Interviewer: The target is a bacterial VTC domain-containing protein, with this sequence: MALQAGDDRSLAAEEPECQKKRAHRGAIGEVWMKGPIYQARIERNYQVGVSEDGVAGLWRELSECLPKYGLHPIYEITCVGSVYFDNRDCDLTRYTVINGGRHILVRLRTYENYGESPKPISDYWVEVKIREKERWRKKRFRLHRADLPGFLEGRDGGQSVLDYNQNGVDPEVIRNLYRETQETVLTTGLKPVLLLTYKRMAFQNEIERLCLDWDIQSYHVGTDVYSYDSWKYPIEEPVGKSDKTILELKYPQSSPPAWIADLEKRYPIRETNFSKYVEGMGFLFQGPLKHHKEANSFLRKIEAYRPESQPLG

The starting minibinder is: DDDLIEFDDEESLKNFAHILALQLSIYKDDDDDDDDDDDDILKDIEKMVKGVKPSNKKKLKKLIMKMMKKK

The two are predicted to dock like this:
């Protein structure tokens, strides 16, 4: 069983629809980066209990079970790296804590293969993602690593950015997204603050996607994160590790797929409003950001936001 | 909710307004019911500023609306 596809796989972990043309043999075609830069999906998250066999036991069970519903693995296990931005006043955190489950996330995201030696990061997804209850909406574009300094310094992306995002999308749409995101980052002083890393295995059919996320770790970062050749194994110690394993279900209809009820009966899963971002920022305000003037206020609101901590049975 | 959001200065308020306008821009672009009149936008803005001290809400809403017109 081949563990790796080429470089094309680095971008597939988040998109349901089609970011990669090359299909897995006999399974649902792998969807990749020539697809839409905008996505709107309903997302449900579940905490999942991990047996004595650990996460590997769970993913084996899911690999046997999910094909009955047409869901097949779409890539090898991926190490997801997400660098989230905030500013001096922590305005993105403020928004999140005052709106009870609404998020605005501005982030860079990478995907690296779990079983390979680290390779230098070649590109990032630049993403703006918003959540209202269960509904997520996301816009994103690819940015070659060499273009990152220009983006951060306010320079036009030029033809390079357009070439890197030739997925049937009107170049004006890409140019406007680049400019709007860049303007927001620069005008509001958004800078890296949090690196989240985790492992992901994803299953997908034509319209639905289920991701198993585990080994969620949080790191306090600044602009030095751009010098890392890999986010898979950061040199710094994490400021916190999550005790949660998450199933993330994405679907387009107003009602969840009927098969999720089967999973709820077979496995110890419980729906949750858990957010990797909120937990990660909580770790920061308990540690390296504990002296921020808003830290105590944010921590109180983050604690009220946190999902129930009872173990899954 | 006892800890309503306050802003230290005008710059902080403007930055927050800019971030909220980004959220509205994303909703506007992806909404397939294309009847975004001012009343619907104002309702969305009201929800977004619910945790802000009342003394800042009026100015914040005005700034958000101004920023949405630029887009």
């Amino acid at each position: 069983m081949a563990l790796q596809a080429g470089d094309d796989r680095s971008l597939a972990a988040e998109e349901p629809e089609c970011q990669k043309k090359r299909a897995h043999r006999g399974a649902i075609g792998e969807v990749w980066m020539k697809g839409p830069i905008y996505q709107a999906r309903i997302e449900r998250n579940y905490q999942v209990g991990v047996s004595e066999d650990g996460v590997a036991g769970l993913w084996r069970e899911l690999s046997e079970c999910l094909p009955k519903y047409g869901l097949h693995p779409i890539y090898e296990i991926t190490c997801v790296g997400s660098v989230y931005f905030d500013n001096r006043d922590c305005d993105l955190t403020r928004y999140t804590v005052i709106n009870g489950g609404r998020h605005i996330l501005v982030r860079l995201r990478t995907y690296e293969n779990y079983g390979e030696s680290p390779k230098p990061i070649s590109d990032y997804w630049v993403e703006v993602k918003i959540r209202e209850k269960e509904r997520w909406r996301k816009k994103r574009f690819r940015l070659h690593r060499a273009d990152l300094p220009g983006f951060l310094e306010g320079r036009d992306g030029g033809q390079s950015v357009l070439d890197y995002n030739q997925n049937g999308v009107d170049p004006e749409v890409i140019r406007n997204l680049y400019r709007e995101t860049q303007e927001t980052v620069l005008t509001t002083g958004l800078k890296p603050v949090l690196l989240l890393t985790y492992k992901r295995m994803a299953f997908q059919n034509e319209i639905e996607r289920l991701c198993l996320d585990w080994d969620i770790q949080s790191y306090h970062v600044g602009t030095d994160v751009y010098s890392y050749d890999s986010w898979k194994y950061p040199i710094e110690e994490p400021v916190g590790k999550s005790d949660k394993t998450i199933l993330e279900l994405k679907y387009p209809q107003s009602s969840p797929p009927a098969w999720i009820a089967d999973l709820e009966k077979r496995y110890p899963i419980r729906e949750t409003n858990f957010s990797k971002y909120v937990e990660g920022m909580g770790f920061l305000f308990q540690g390296p950001l504990k002296h921020h003037k808003e830290a105590n206020s944010f921590l109180r609101k983050i604690e009220a936001y946190r999902p129930e901590s009872q173990p899954l049975g | 909710d006892d800890d309503l959001i306050e802003f230290d200065d005008e710059e902080s308020l403007k930055n927050f307004a800019h971030i909220l306008a980004l959220q509205l821009s994303i909703y506007k672009d992806d909404d397939d019911d294309d009847d975004d009149d001012d009343d619907d936008i104002l309702k969305d803005i009201e929800k977004m500023v619910k945790g802000v001290k009342p003394s800042n809400k009026k100015k914040l809403k005005k700034l958000i609306m101004k920023m949405m017109k630029k887009k």

Designer: All structures and effects on binding here are a prediction model's presumably reasonable guesses, not measurements.

Interviewer: In the model, does the binder substitution L22F tighten or loosen the complex?

Designer: It tightens the modelled complex greatly, and this design becomes the running best. Leu22, in the binder's first helix, rests against the target's Val128, Glu180 and Thr184. Phe22 keeps those neighbours and also reaches Thr181, so the larger ring probably fills this space more completely.

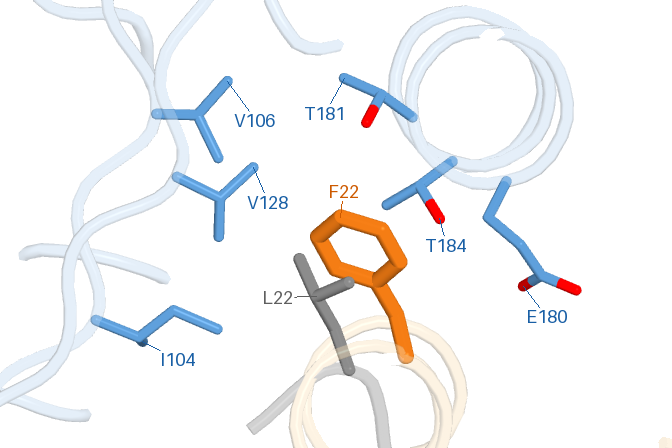
L22F near target Val128, Glu180, Thr181 and Thr184, with the old side chain gray, the new one orange and target residues blue. These views use one predicted model apiece and draw its polar contacts as dashes; the description keeps to bonds found in a majority of the models.

Interviewer: Is N15I+K28L+K71R harmful or helpful?

Designer: Harmful, the prediction suggests, so it is dropped. In the first helix, Ile15 touches target Thr188 as Asn15 does, and position 28 has no lasting target contact either way. At the binder's tail, Lys71's salt bridge to target Glu180 gives way to a glancing contact from arginine. That may contribute, but the substitutions cannot be judged separately.

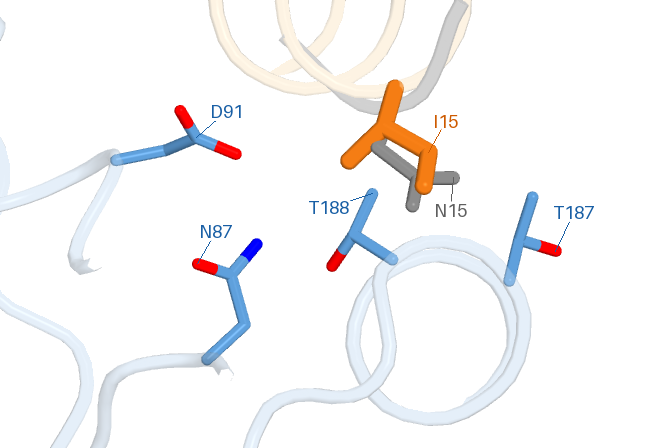
N15I with target Asn87, Asp91, Thr187 and Thr188.

Interviewer: Would I5M+Y27I+K71R bind any differently from the running best?

Designer: Yes, more strongly by prediction, and all three are carried forward with L22F. Met5, in the opening loop, keeps isoleucine's contacts with target Arg94 and Ile98. In the first helix, Ile27 retains target Ile130 but gives up tyrosine's other contacts, including hydrogen bonds to the target backbone. Arg71 this time preserves the Glu180 salt bridge, and binder Gln23 regains a hydrogen bond to target Tyr95 that disappears with L22F. These contacts do not clearly explain the gain.

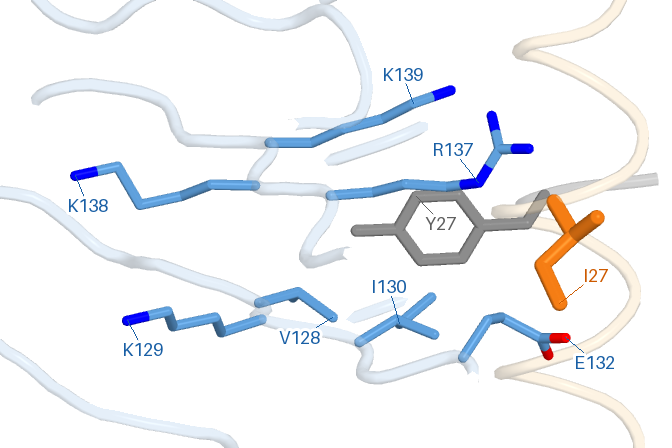
Y27I with target Val128, Ile130, Arg137 and Lys139.

Interviewer: Would ordering F16M+F22L+D32F give me a better binder than I have now?

Designer: No, a worse one is predicted. Met16, in the first helix, keeps phenylalanine's contacts with target Asp91 and Tyr95, while loop position 32 stays unengaged. Leu22 loses target Thr181, and the binder's opening loop loses some contact with target Arg94. Undoing the earlier gain at position 22 is the likeliest cause, though the others may contribute.

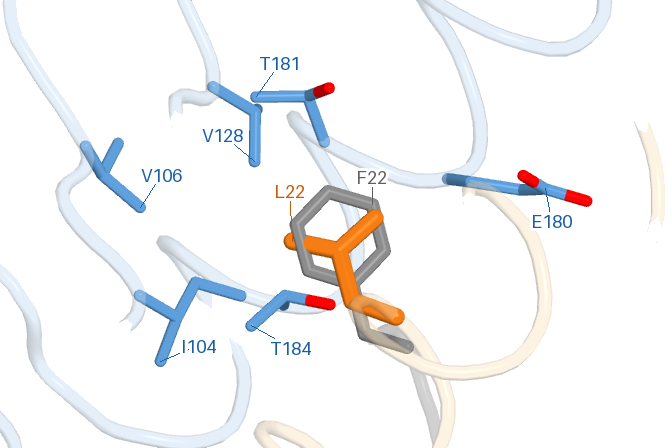
F22L with target Ile104, Val128, Thr181 and Thr184.

Interviewer: Does I19L tighten or loosen the modelled complex?

Designer: It loosens it in the model, so Ile19 stays. Both side chains reach from the first helix to target Asp91, Leu92 and Thr188, but with leucine, contacts elsewhere vanish, including binder Ile27's with target Ile130. Perhaps the different branching shifts how the helix sits.

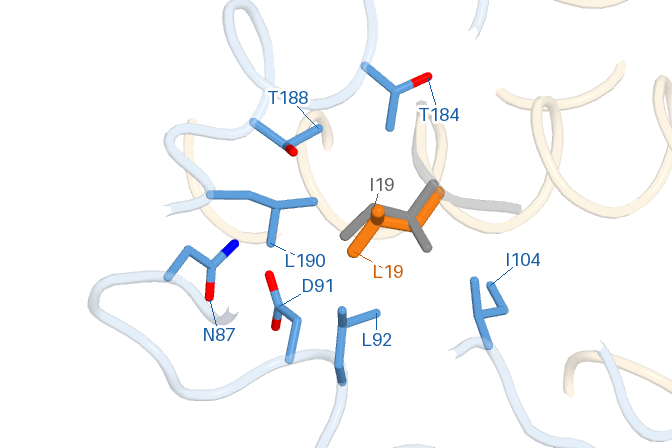
I19L with target Asp91, Leu92 and Thr188.

Interviewer: Is H18K+D29E+M48L harmful or helpful?

Designer: Neither, apparently: predicted binding is about level, and the running best stands. In the first helix, Lys18 keeps target Thr187 and Thr188 but loses histidine's contact with Glu183 and hydrogen bond to Thr184. Glu29 escapes Asp29's closeness to the like-charged target Glu180. In the second helix, Leu48 makes backbone hydrogen bonds with target Tyr95 and Asn99, which Met48 only grazes, while binder Gln23 loses Tyr95. Gains and losses may cancel.

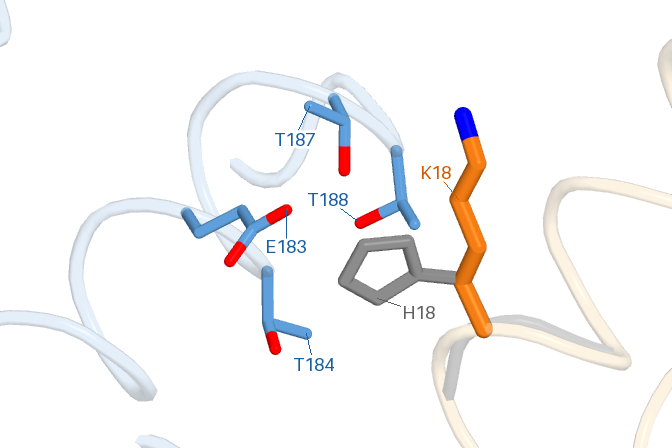
H18K with target Glu183, Thr184, Thr187 and Thr188.

Interviewer: Would L4Q leave the binder holding the target any differently?

Designer: No, essentially no differently in the prediction, and it is not kept. Neither leucine nor glutamine at this loop position engages the target consistently, which probably explains why a polar replacement is tolerated.

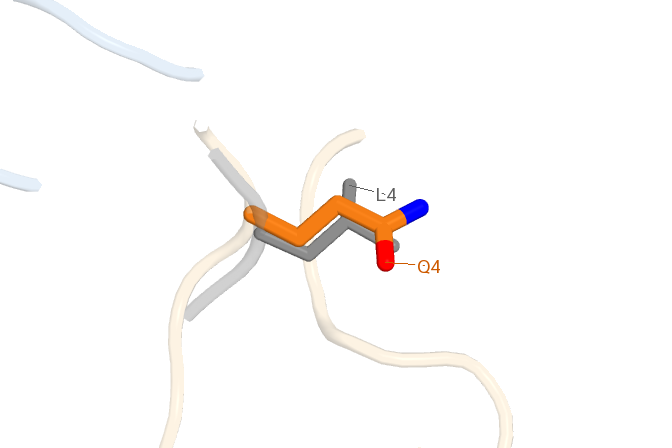
L4Q, with no target residue near enough to draw.

Interviewer: Would ordering Q23M give me a better binder?

Designer: No, it is expected to be worse. Met23 still lies against target Tyr95, Ile104 and Ile130, but lacks glutamine's hydrogen bond to Tyr95. Binder Lys47 also loses its backbone hydrogen bond with target Asn99. A polar amide may suit this first-helix site, although the Tyr95 bond cannot be the whole explanation, since other designs lose it without falling behind.

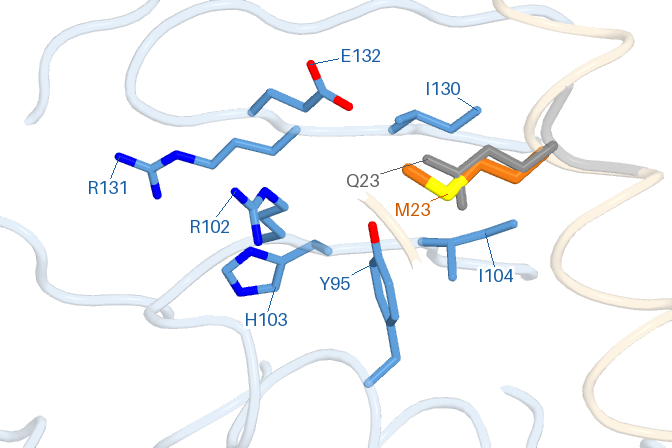
Q23M with target Tyr95, Ile104 and Ile130.

Interviewer: In the model, does D9S tighten or loosen the complex?

Designer: Neither; modelled binding is about the same, and Asp9 stays. Serine gives up this loop residue's salt bridge to target Arg88, and binder Ser12 loses its hydrogen bond to the same arginine. Those links seem to add little, perhaps because water competes for them.

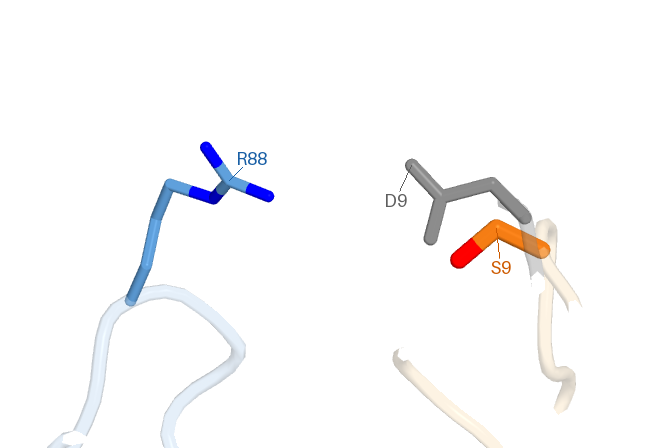
D9S with target Arg88.

Interviewer: Is N15H+F22P+D30Q harmful or helpful?

Designer: Very harmful, according to the prediction. In the running best, Asn15 touches target Thr188, Phe22 nestles by target Ile104 and Val128, and Asp30 forms salt bridges with target Arg137 and Lys139. The altered binder cannot be placed reliably, so its contacts are unknown. Proline is a natural suspect because it removes the aromatic ring and tends to break helices, but its effect is not isolated.

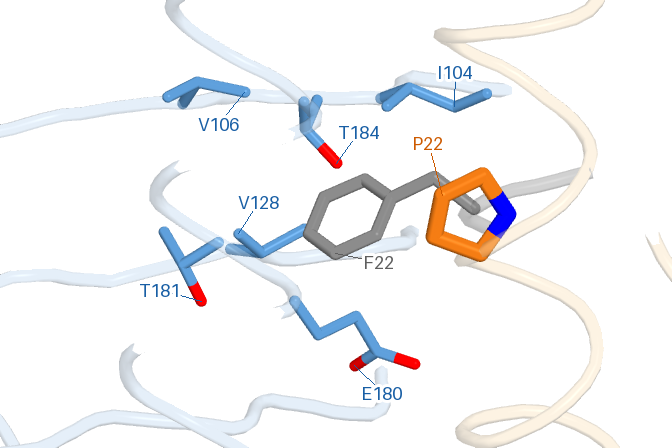
F22P with target Ile104, Val128, Glu180 and Thr184.

Interviewer: Would I26A bind any differently from the running best?

Designer: Yes, more weakly in the model. Ile26, in the first helix, lies against target Val128, Ile130 and Lys139. Alanine keeps only Lys139, adding a backbone hydrogen bond there, and binder Ser25 loses its hydrogen bond to target Glu180. A methyl group is probably too small to cover this hydrophobic stretch of strand.

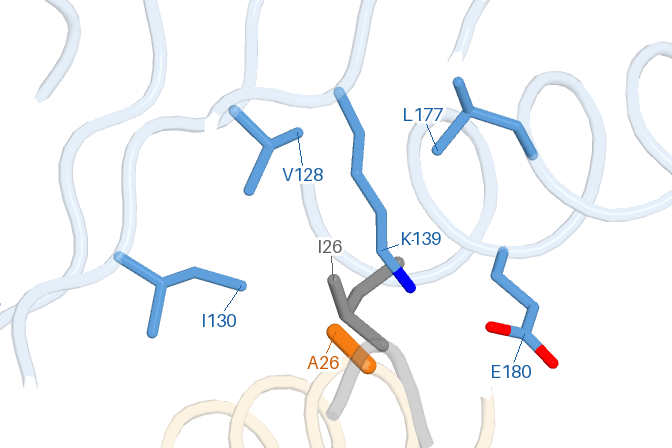
I26A with target Val128, Ile130 and Lys139.

Interviewer: Would ordering I26V give me a better binder?

Designer: No, an equivalent one is predicted, so Ile26 remains. Like alanine, valine loses target Val128 and gains the backbone bond with Lys139, but it still reaches Ile130. That suggests a branched side chain large enough to meet Ile130 is sufficient.

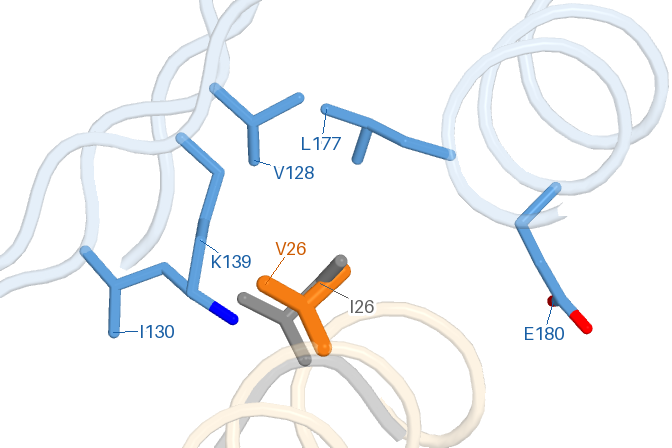
I26V with target Val128, Ile130 and Lys139.

Interviewer: Does H18K+I19L+Q23M tighten or loosen the modelled complex?

Designer: It loosens the modelled complex. Lys18 loses target Glu183 and Thr184, Leu19 adds target Leu190 to isoleucine's contacts, and Met23 lacks the hydrogen bond to target Tyr95. I19L and Q23M are each unfavorable alone, so they plausibly account for the decline despite the added contact.

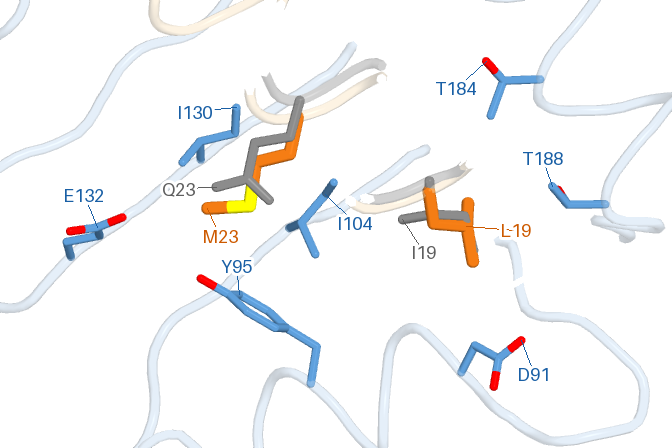
I19L and Q23M with target Asp91, Tyr95, Ile104, Ile130 and Thr188.

Interviewer: Is H18L harmful or helpful?

Designer: Neither, going by the prediction, and His18 stays. Leucine remains against target Thr184, Thr187 and Thr188, without histidine's Glu183 contact or hydrogen bond to Thr184. That bond appears dispensable, or nonpolar contact with the threonines makes up for it.

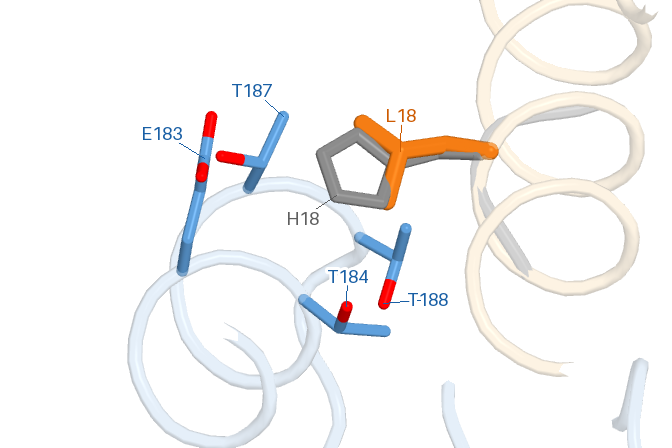
H18L with target Glu183, Thr184, Thr187 and Thr188.

Interviewer: Would N15I+I26V+K47E bind any differently from the running best?

Designer: No, computed binding is essentially the same, so none is adopted. Ile15 keeps target Thr188, and Val26 here retains all of isoleucine's neighbours. In the second helix, Glu47 removes lysine's like-charge pairing with target Arg102 while still touching it, but binder Arg71 loses its salt bridge to target Glu180. Any benefit from the charge reversal may be small or offset.

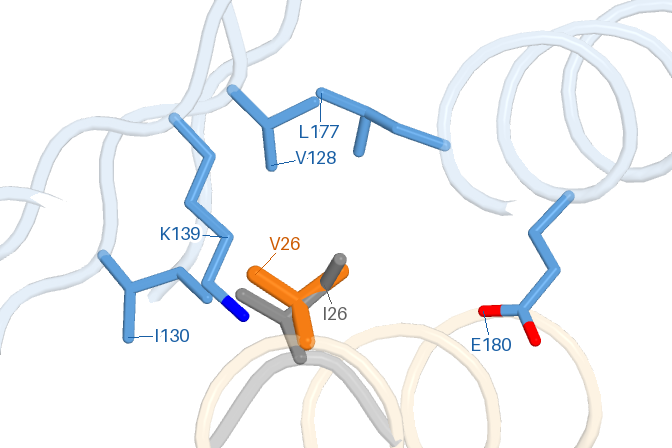
I26V with target Val128, Ile130, Lys139 and Glu180.

Interviewer: Would ordering H18R+Q23Y+M48W give me a better binder?

Designer: No, a far worse one is predicted. Of histidine's target contacts, Arg18 keeps only Thr188. Tyr23 leaves target Tyr95 and hydrogen bonds to the backbone of Leu105 and Val106. Trp48, unlike the loosely engaged methionine, presses against target Tyr95, Arg102, Ile104 and Ile130. Meanwhile binder Phe22 loses target Ile104, and binder Ser25 its bond to Glu180. The bulky rings may displace the first helix, though no single substitution can be blamed.

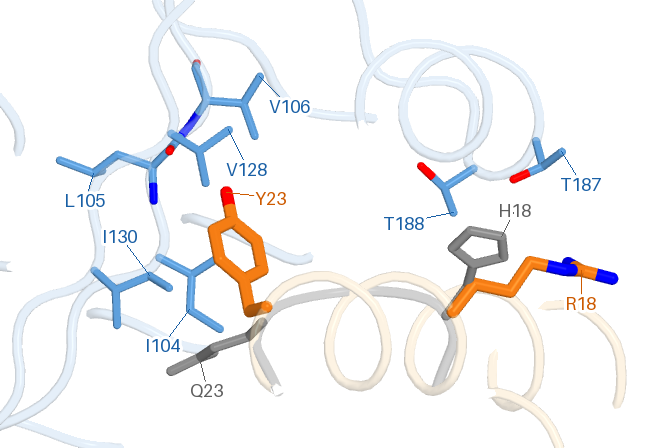
Q23Y and H18R with target Ile104, Leu105, Val106, Ile130 and Thr188.

Interviewer: Which design comes out best overall?

Designer: The one carrying I5M+L22F+Y27I+K71R, predicted to bind far better than the start, with a confidently modelled interface. Its sequence is: DDDLMEFDDEESLKNFAHILAFQLSIIKDDDDDDDDDDDDILKDIEKMVKGVKPSNKKKLKKLIMKMMKKR

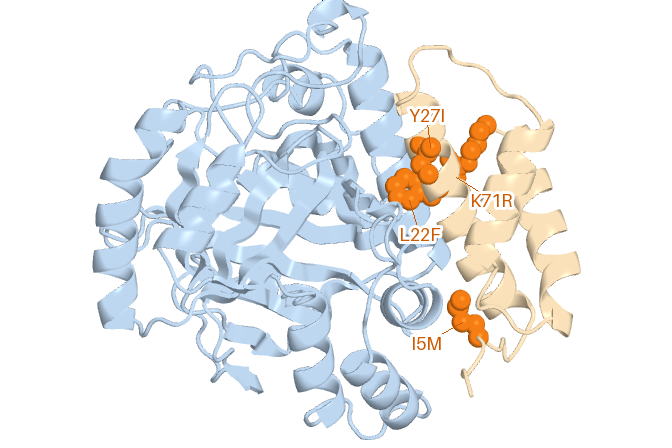
The whole final complex, with the target pale blue, the binder pale orange and side chains that differ from the start as orange spheres.

Interviewer: What does this target want from a binder?

Designer: The predictions favor a helix presenting a mostly hydrophobic face to the target's strand residues Ile104, Val128 and Ile130 and the neighbouring helices. On the binder, the clearest preference is phenylalanine over leucine at 22. Around it, they favor isoleucine at 19, glutamine at 23, and isoleucine or valine at 26. Met5, Ile27 and Arg71 are supported only as a group. Phe16 against target Tyr95 and Asp30's salt bridges belong to the interface too, but neither is tested alone. Binder positions 4, 9 and 18 each tolerate the single substitution tried.

The predictions argue against leucine at 19, methionine at 23 and alanine at 26. From combined substitutions only, they also caution against proline within the first helix and large aromatics at both 23 and 48, where new contacts come with much weaker predicted binding.